# Nanobody design against a MarR family regulator

The target is a MarR family transcriptional regulator from Micrococcales: MPGYLPLDLTLACSRFARLAARRADVGVSSVTWRVAAAIDQHGELSISAIAALENVTRPTTTTVVQRLEELGLVRRRTDPSDSRSSLVSLTELGSERLTAWRTQVGDEVEGLLAGLDAAERATLADAVDLLDRLLAEADSAPRRIPAAAPTAAGSDEGVPARPRADDR

The starting nanobody, numbered sequentially along its chain: DVQLQESGGGLVQAGGSLRLSCAASGSISSFLTMGWWRQAPGKEREFVARITRDGETKLADSVKGRFTISIDSAENTLALQMNRLKPEDTAVYYCFAVDWHEYWGQGTQVTVSS

This is the structural model for those sequences.
Amino acid sequence: MPGYLPLDLTLACSRFARLAARRADVGVSSVTWRVAAAIDQHGELSISAIAALENVTRPTTTTVVQRLEELGLVRRRTDPSDSRSSLVSLTELGSERLTAWRTQVGDEVEGLLAGLDAAERATLADAVDLLDRLLAEADSAPRRIPAAAPTAAGSDEGVPARPRADDR
Amino acid sequence: DVQLQESGGGLVQAGGSLRLSCAASGSISSFLTMGWWRQAPGKEREFVARITRDGETKLADSVKGRFTISIDSAENTLALQMNRLKPEDTAVYYCFAVDWHEYWGQGTQVTVSS
């Protein structure tokens, strides 16, 4: 397979992230961790919004949220705009658990990087900066994520960024 | 490494009471959450009760009003007081605790005879 950067980058990032998570051994499923992280990033989210953001079914999302609630890591309240819907947020304990997981991942990855020299580390740092910029640009532009959930934090002010041609 | 050990299980007649205890090898106050799950023969493990570091409790609907969860800081133990026991409460009861990892005990058998 000749070097095709878009595919090679995607595969390498995916494999690296899975390796890091496996080494951290946090004892929760990938779906559970992604749900917790989505809530952390967006603050308070409905079950439907979580399901849409993580591309997971609504019944599965409900099960994961119930598990997190049983652990005391999230809390629910009735959505004032739809009484059949719940809004979910992290508890302080939930935030502590998520932070601990992120720290453990960092510690495991530090071990993987131990053999790199200064130039190789600088190259990775530049790659991270580029990835962060690309991700920030993708998040600020209207995309295929259903427009029914304008950023769940309720701030929909894409104005400062250069507007994209398409507004979906 | 954290070790959890349940005790207090046994055979009891319906309507009776049991008190389960869970001892931890480390300080119990270091956990974010502790609790109890149970598993009856042929069934999935189900939630019974938990208590957070801040003292907030949650109980399954099936045991509300009959079971009480508490922490005894002096004994460094988690307790589950089970009153008005029913045959449906027959199960292996597992202690769990959460900090950076999830920890589970070996389980203690509770059998409620009619």

All structures and outcomes here are computed predictions, and no binding was measured.

## Design 1: Glu102Gln

Glu102Gln, in CDR3, was predicted to strongly destabilize the complex relative to the starting design, the first incumbent. Glu102 had formed salt bridges with target Arg67 and Arg97, whereas the mutant could not be placed reliably. Glutamine is nearly the same shape but neutral, so the charge probably mattered.

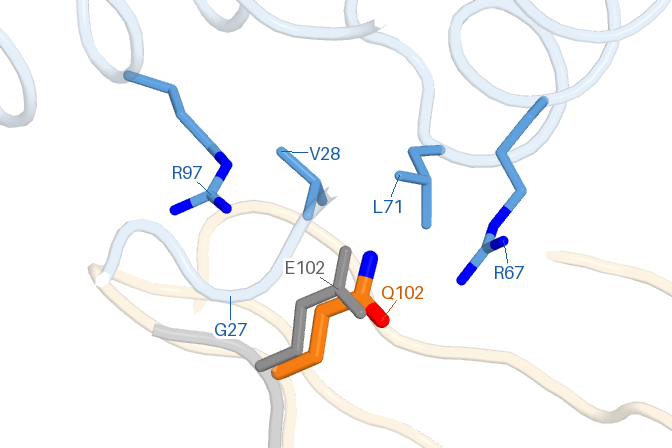
Glu102Gln near target Arg67, Leu71 and Arg97, with the old side chain gray, the new one orange and target residues blue. The close-ups each come from a single predicted structure, whose polar contacts are dashed; a bond that most other predictions lack is treated as absent in the text.

## Design 2: Leu32Ile and Arg50Lys

Pairing Leu32Ile in CDR1 with Arg50Lys in CDR2 gave a large predicted destabilization. Leu32 had rested against target Leu93, Glu96 and Arg97, while Arg50 lay against Glu70 and hydrogen-bonded to the backbone of Glu69 and Glu70. No dependable binding mode emerged. Isoleucine branches earlier and lysine lacks arginine's broad hydrogen-bonding group, so either could have been responsible.

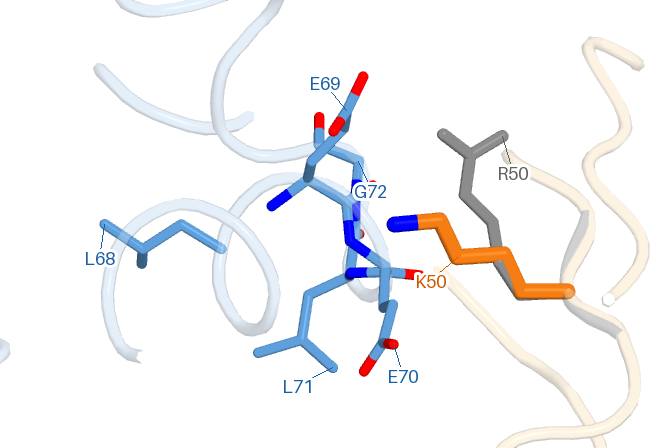
Arg50Lys, overlaid on the incumbent's pose, beside target Glu69, Glu70 and Leu71.

## Design 3: Arg50Pro and Val98His

Arg50Pro with the CDR3 mutation Val98His was also predicted to destabilize the complex severely. Proline cannot donate Arg50's hydrogen bonds, and histidine is bulkier and more polar than the valine that had leaned on target Arg97. The binder's placement became uncertain, and the two effects could not be separated.

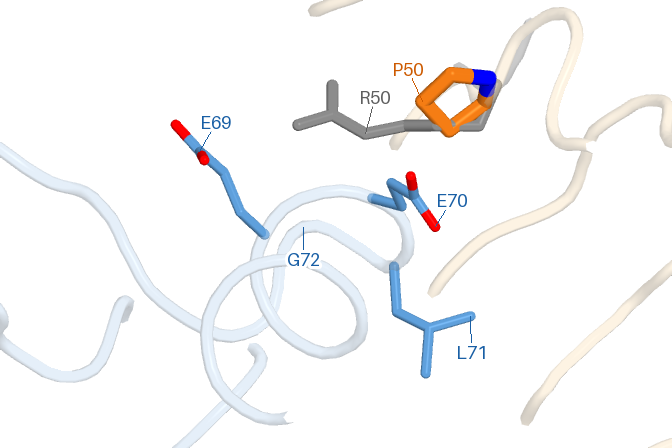
Arg50Pro, overlaid on the incumbent's pose, beside target Glu69, Glu70 and Leu71.

## Design 4: His101Arg

His101Arg, in CDR3, was predicted to stabilize the complex greatly, and this design became the incumbent. Histidine had only grazed target Asp25, and arginine brushed Asp25, Val26 and Arg97. Such light contacts hardly explain the gain, although a long, positive side chain near Asp25 may have helped.

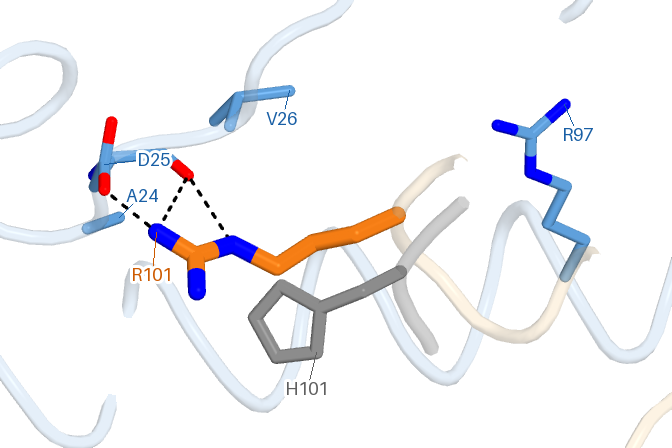
His101Arg near target Asp25, Val26 and Arg97.

## Design 5: Glu102Pro

With Glu102Pro, the model predicted a much less stable complex than the incumbent's. The salt bridges to target Arg67 and Arg97 gave way to an unreliable pose. Proline constrains the backbone, but the similar result with glutamine suggested that losing the charge was enough.

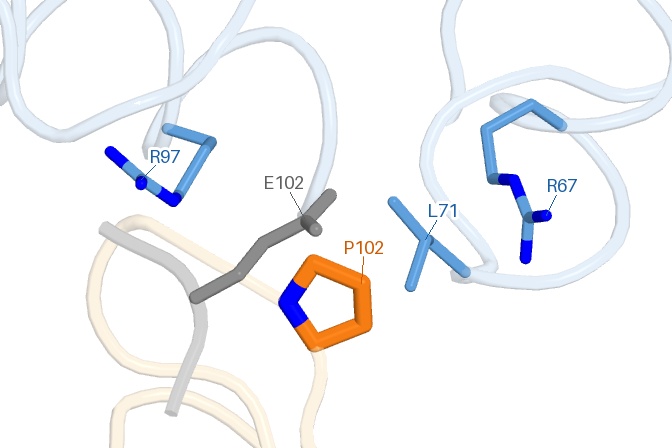
Glu102Pro near target Arg67, Leu71 and Arg97.

## Design 6: Phe96Ile and Val98Ile

The CDR3 mutations Phe96Ile and Val98Ile were together predicted to stabilize the complex, and both were carried forward. Ile96 gave up the phenylalanine's contact with target Leu71, but Ile98 reached Leu71 and Leu73 as well as Arg97, and framework Trp37 settled against Leu71. Binder Glu102 lost its bridge to Arg97, while binder Asp54 no longer sat close to the like-charged target Glu92. Repacking around the leucines plausibly helped, though neither mutation could be credited alone.

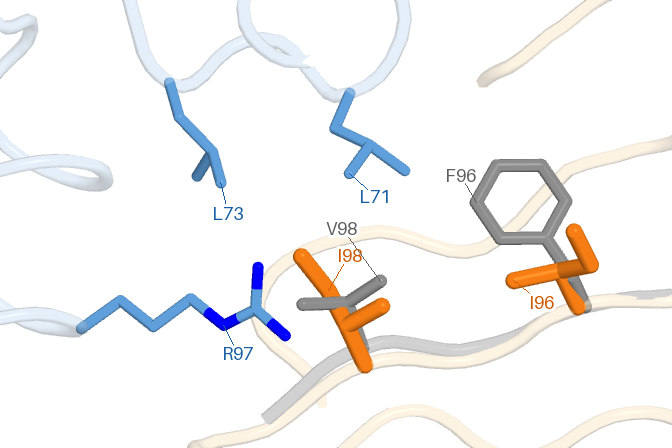
Phe96Ile and Val98Ile with target Leu71, Leu73 and Arg97.

## Design 7: Arg50His and Asp99Trp

A large destabilization was predicted for Arg50His combined with Asp99Trp in CDR3. The shorter His50 kept a hydrogen bond to the target's Glu70 backbone but lost the one to Glu69. Trp99 preserved the main-chain bond to target Arg97 and added packing on Ala100. Elsewhere, binder Trp37 met Glu70, Glu102 regained Arg97, and Ile98 left Leu73. The weaker anchoring at position 50 or the bulk at 99 may have outweighed the additions.

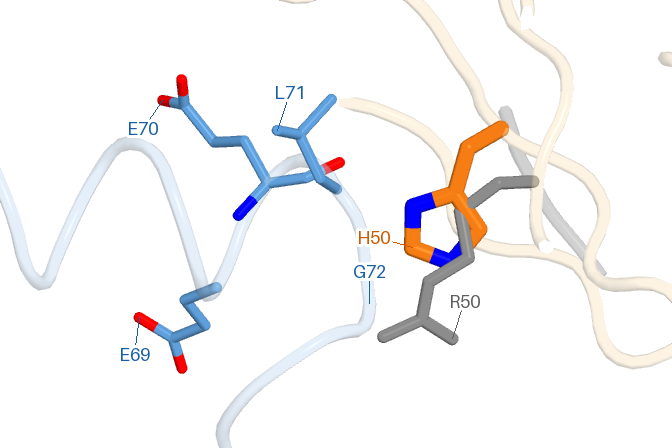
Arg50His beside target Glu69, Glu70 and Leu71.

## Design 8: Arg101Tyr

Arg101Tyr was predicted to destabilize the complex. In the incumbent, Arg101 now formed a salt bridge with target Asp25. Tyrosine lay against Val26 and Gly27 instead, and binder Asp54 returned to the vicinity of Glu92. As with histidine, a ring seemed a poor substitute for a long, positive side chain.

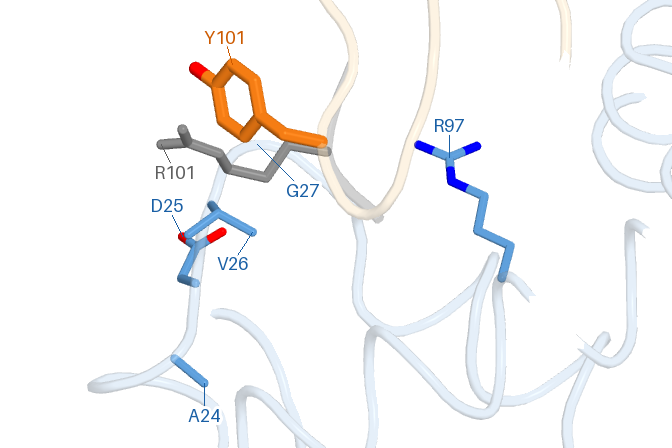
Arg101Tyr near target Asp25, Val26 and Gly27.

## Design 9: Asp99Lys

Reversing a charge with Asp99Lys lowered the predicted stability of the complex. Both residues hydrogen-bonded to target Arg97 through their main chain, and the only contact lost was between binder Ile98 and target Leu73. The contacts left the result largely unexplained.

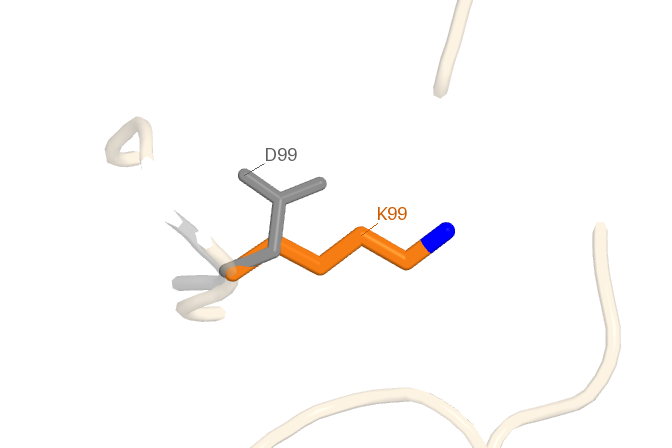
Asp99Lys, with no target residue close enough to be drawn.

## Design 10: Trp100Ile

Trp100Ile, in CDR3, was predicted to stabilize the complex and gave the next incumbent. The tryptophan had rested on target Ala100 and Gln104. Isoleucine packed among target Val26, Trp33, Ala100 and Trp101 and made a main-chain hydrogen bond to Arg97. The compact side chain apparently fitted a hydrophobic pocket that the larger ring had missed, and the gain came despite binder Asp54 approaching Glu92 again.

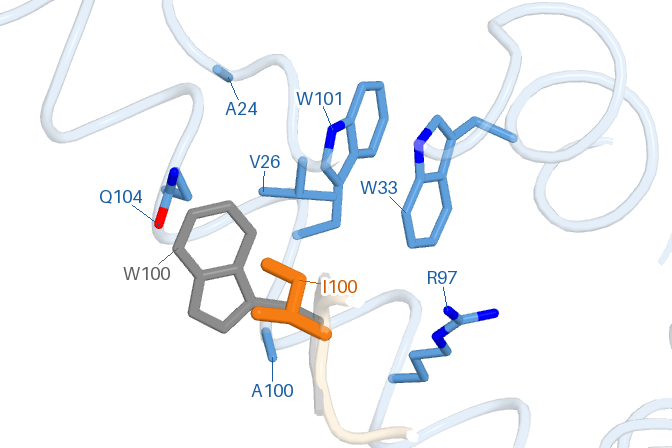
Trp100Ile among target Val26, Trp33, Ala100, Trp101 and Gln104.

## Design 11: Glu102Tyr

For Glu102Tyr, the prediction was a destabilized complex. The salt bridge with target Arg67 was replaced by packing on Val28, Leu71, Val159 and Pro160. The binder shifted, its Trp104 meeting target Pro160 and Pro163 and its Trp37 leaving Arg67. The new packing apparently could not make up for the missing charge.

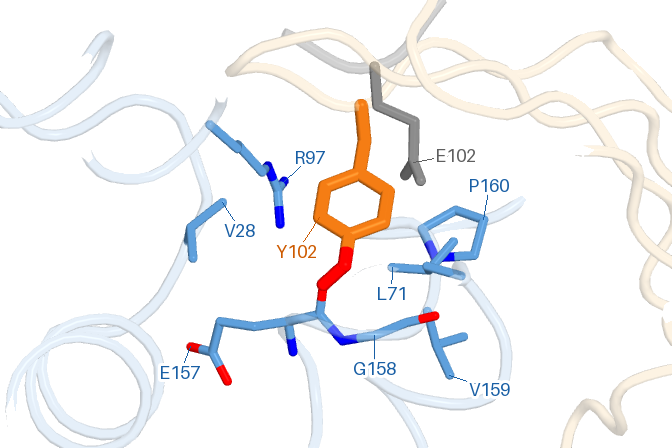
Glu102Tyr near target Val28, Leu71, Val159 and Pro160.

## Design 12: Arg101Leu and Glu102Arg

Arg101Leu and Glu102Arg together were predicted to destabilize the complex sharply. In this incumbent, Arg101 lay against target Val26 and Glu102 paired with Arg67, but the double mutant had no trustworthy pose. Arg102 would be expected to repel Arg67, although losing Arg101 may also have contributed.

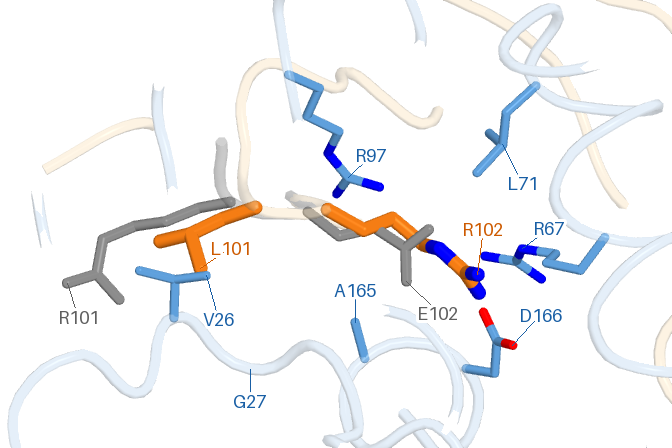
Arg101Leu and Glu102Arg, overlaid on the incumbent's pose, near target Val26, Arg67 and Arg97.

## Design 13: Ile100Asp

Ile100Asp brought a steep fall in predicted stability. Isoleucine's pocket contacts and main-chain bond to target Arg97 were exchanged for a hydrogen bond to Gln104, and binder Ile98 slipped off Leu73. A carboxylate is costly to bury, which probably kept it out of the hydrophobic pocket.

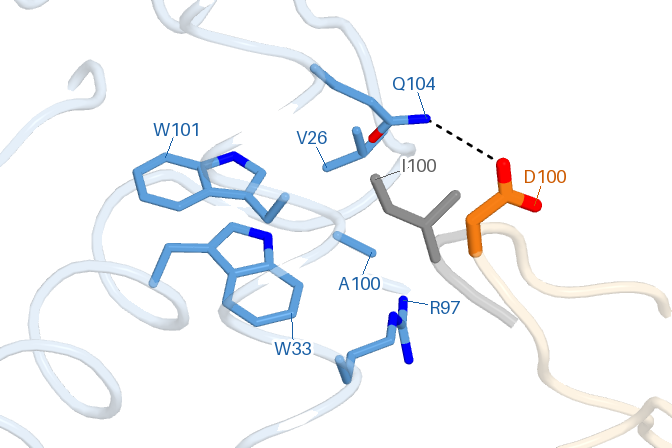
Ile100Asp near target Val26, Trp33, Trp101 and Gln104.

## Design 14: Arg50Tyr and Asp99Glu

Combining Arg50Tyr with Asp99Glu was predicted to destabilize the complex. Tyr50 covered target Glu70, Leu71 and Gly72 without arginine's hydrogen bonds, while Glu99 kept the main-chain bond to Arg97. Binder Leu32 gained Leu93, Lys58 paired with Glu69, and Arg101 bonded to the Val26 backbone, but Trp37 and Ile98 lost Leu71 and Leu73, respectively. The missing Arg50 bonds were a plausible cause, though the second mutation clouded the comparison.

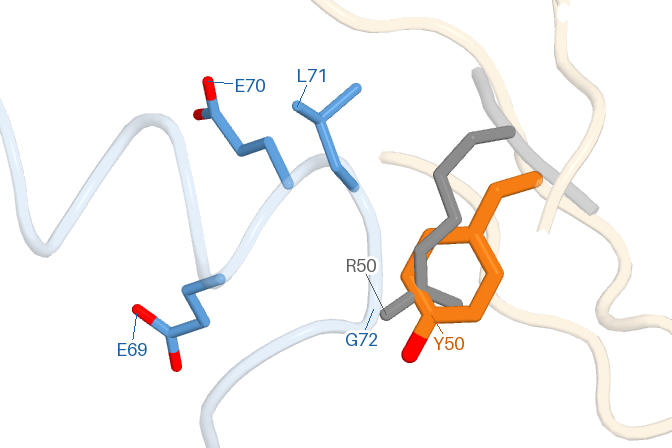
Arg50Tyr beside target Glu69, Glu70, Leu71 and Gly72.

## Design 15: Ile98Val

The reversion Ile98Val left predicted stability essentially unchanged, and the incumbent stayed. Valine still touched target Leu71 but no longer Leu73, and binder Trp37 lost Arg67. Reaching Leu73 therefore seemed dispensable in this background.

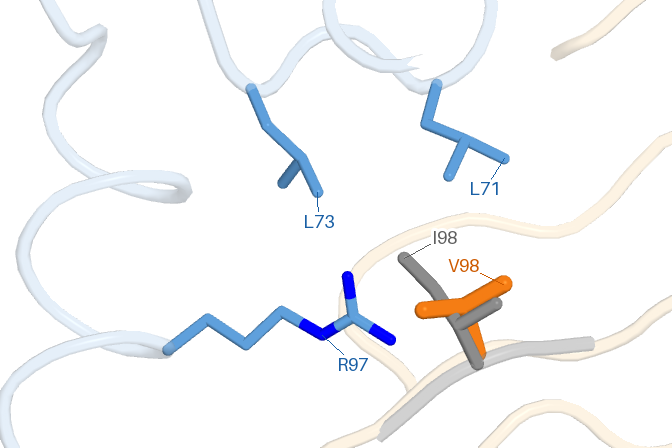
Ile98Val near target Leu71, Leu73 and Arg97.

## What the target wants from a binder

Design 10 was the best overall, carrying Phe96Ile, Val98Ile, Trp100Ile and His101Arg. Its interface was modelled with confidence, and its complex was predicted to be far more stable than the starting one.

Final sequence: DVQLQESGGGLVQAGGSLRLSCAASGSISSFLTMGWWRQAPGKEREFVARITRDGETKLADSVKGRFTISIDSAENTLALQMNRLKPEDTAVYYCIAIDIREYWGQGTQVTVSS

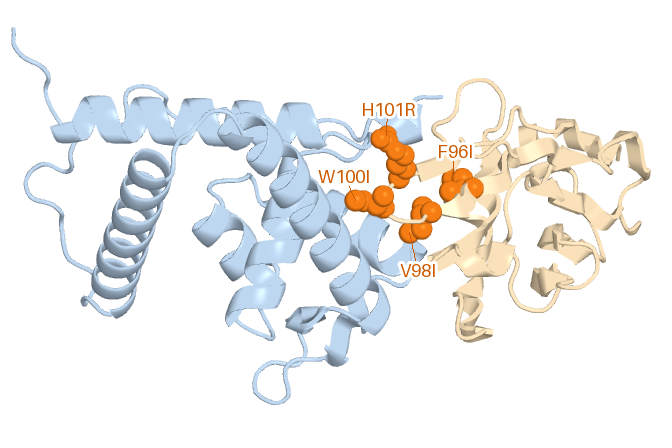
The final complex, with the target pale blue, the binder pale orange and side chains that differ from the start as orange spheres.

The predictions favored a negative charge at binder position 102, facing target Arg67, and a compact hydrophobic residue at 100, among target Val26, Trp33, Ala100 and Trp101. Arginine was preferred at 101, near Asp25 and Val26. Either isoleucine or valine served at 98, against target Leu71, which binder Thr33 and Trp37 also contacted.

Arg50, bonded to the target backbone at Glu69 and Glu70, appeared worth keeping, although it was never mutated alone. Binder Phe47 on Glu70, Thr52 on Leu93 and the Arg53 salt bridge to Glu96 supported the modelled interface but went untested.

The predictions argued against removing the charge at 102, placing tryptophan or aspartate at 100, using histidine or tyrosine at 101, and putting lysine at 99. Extra packing did not rescue designs that had given up the polar anchors at 50 or 102.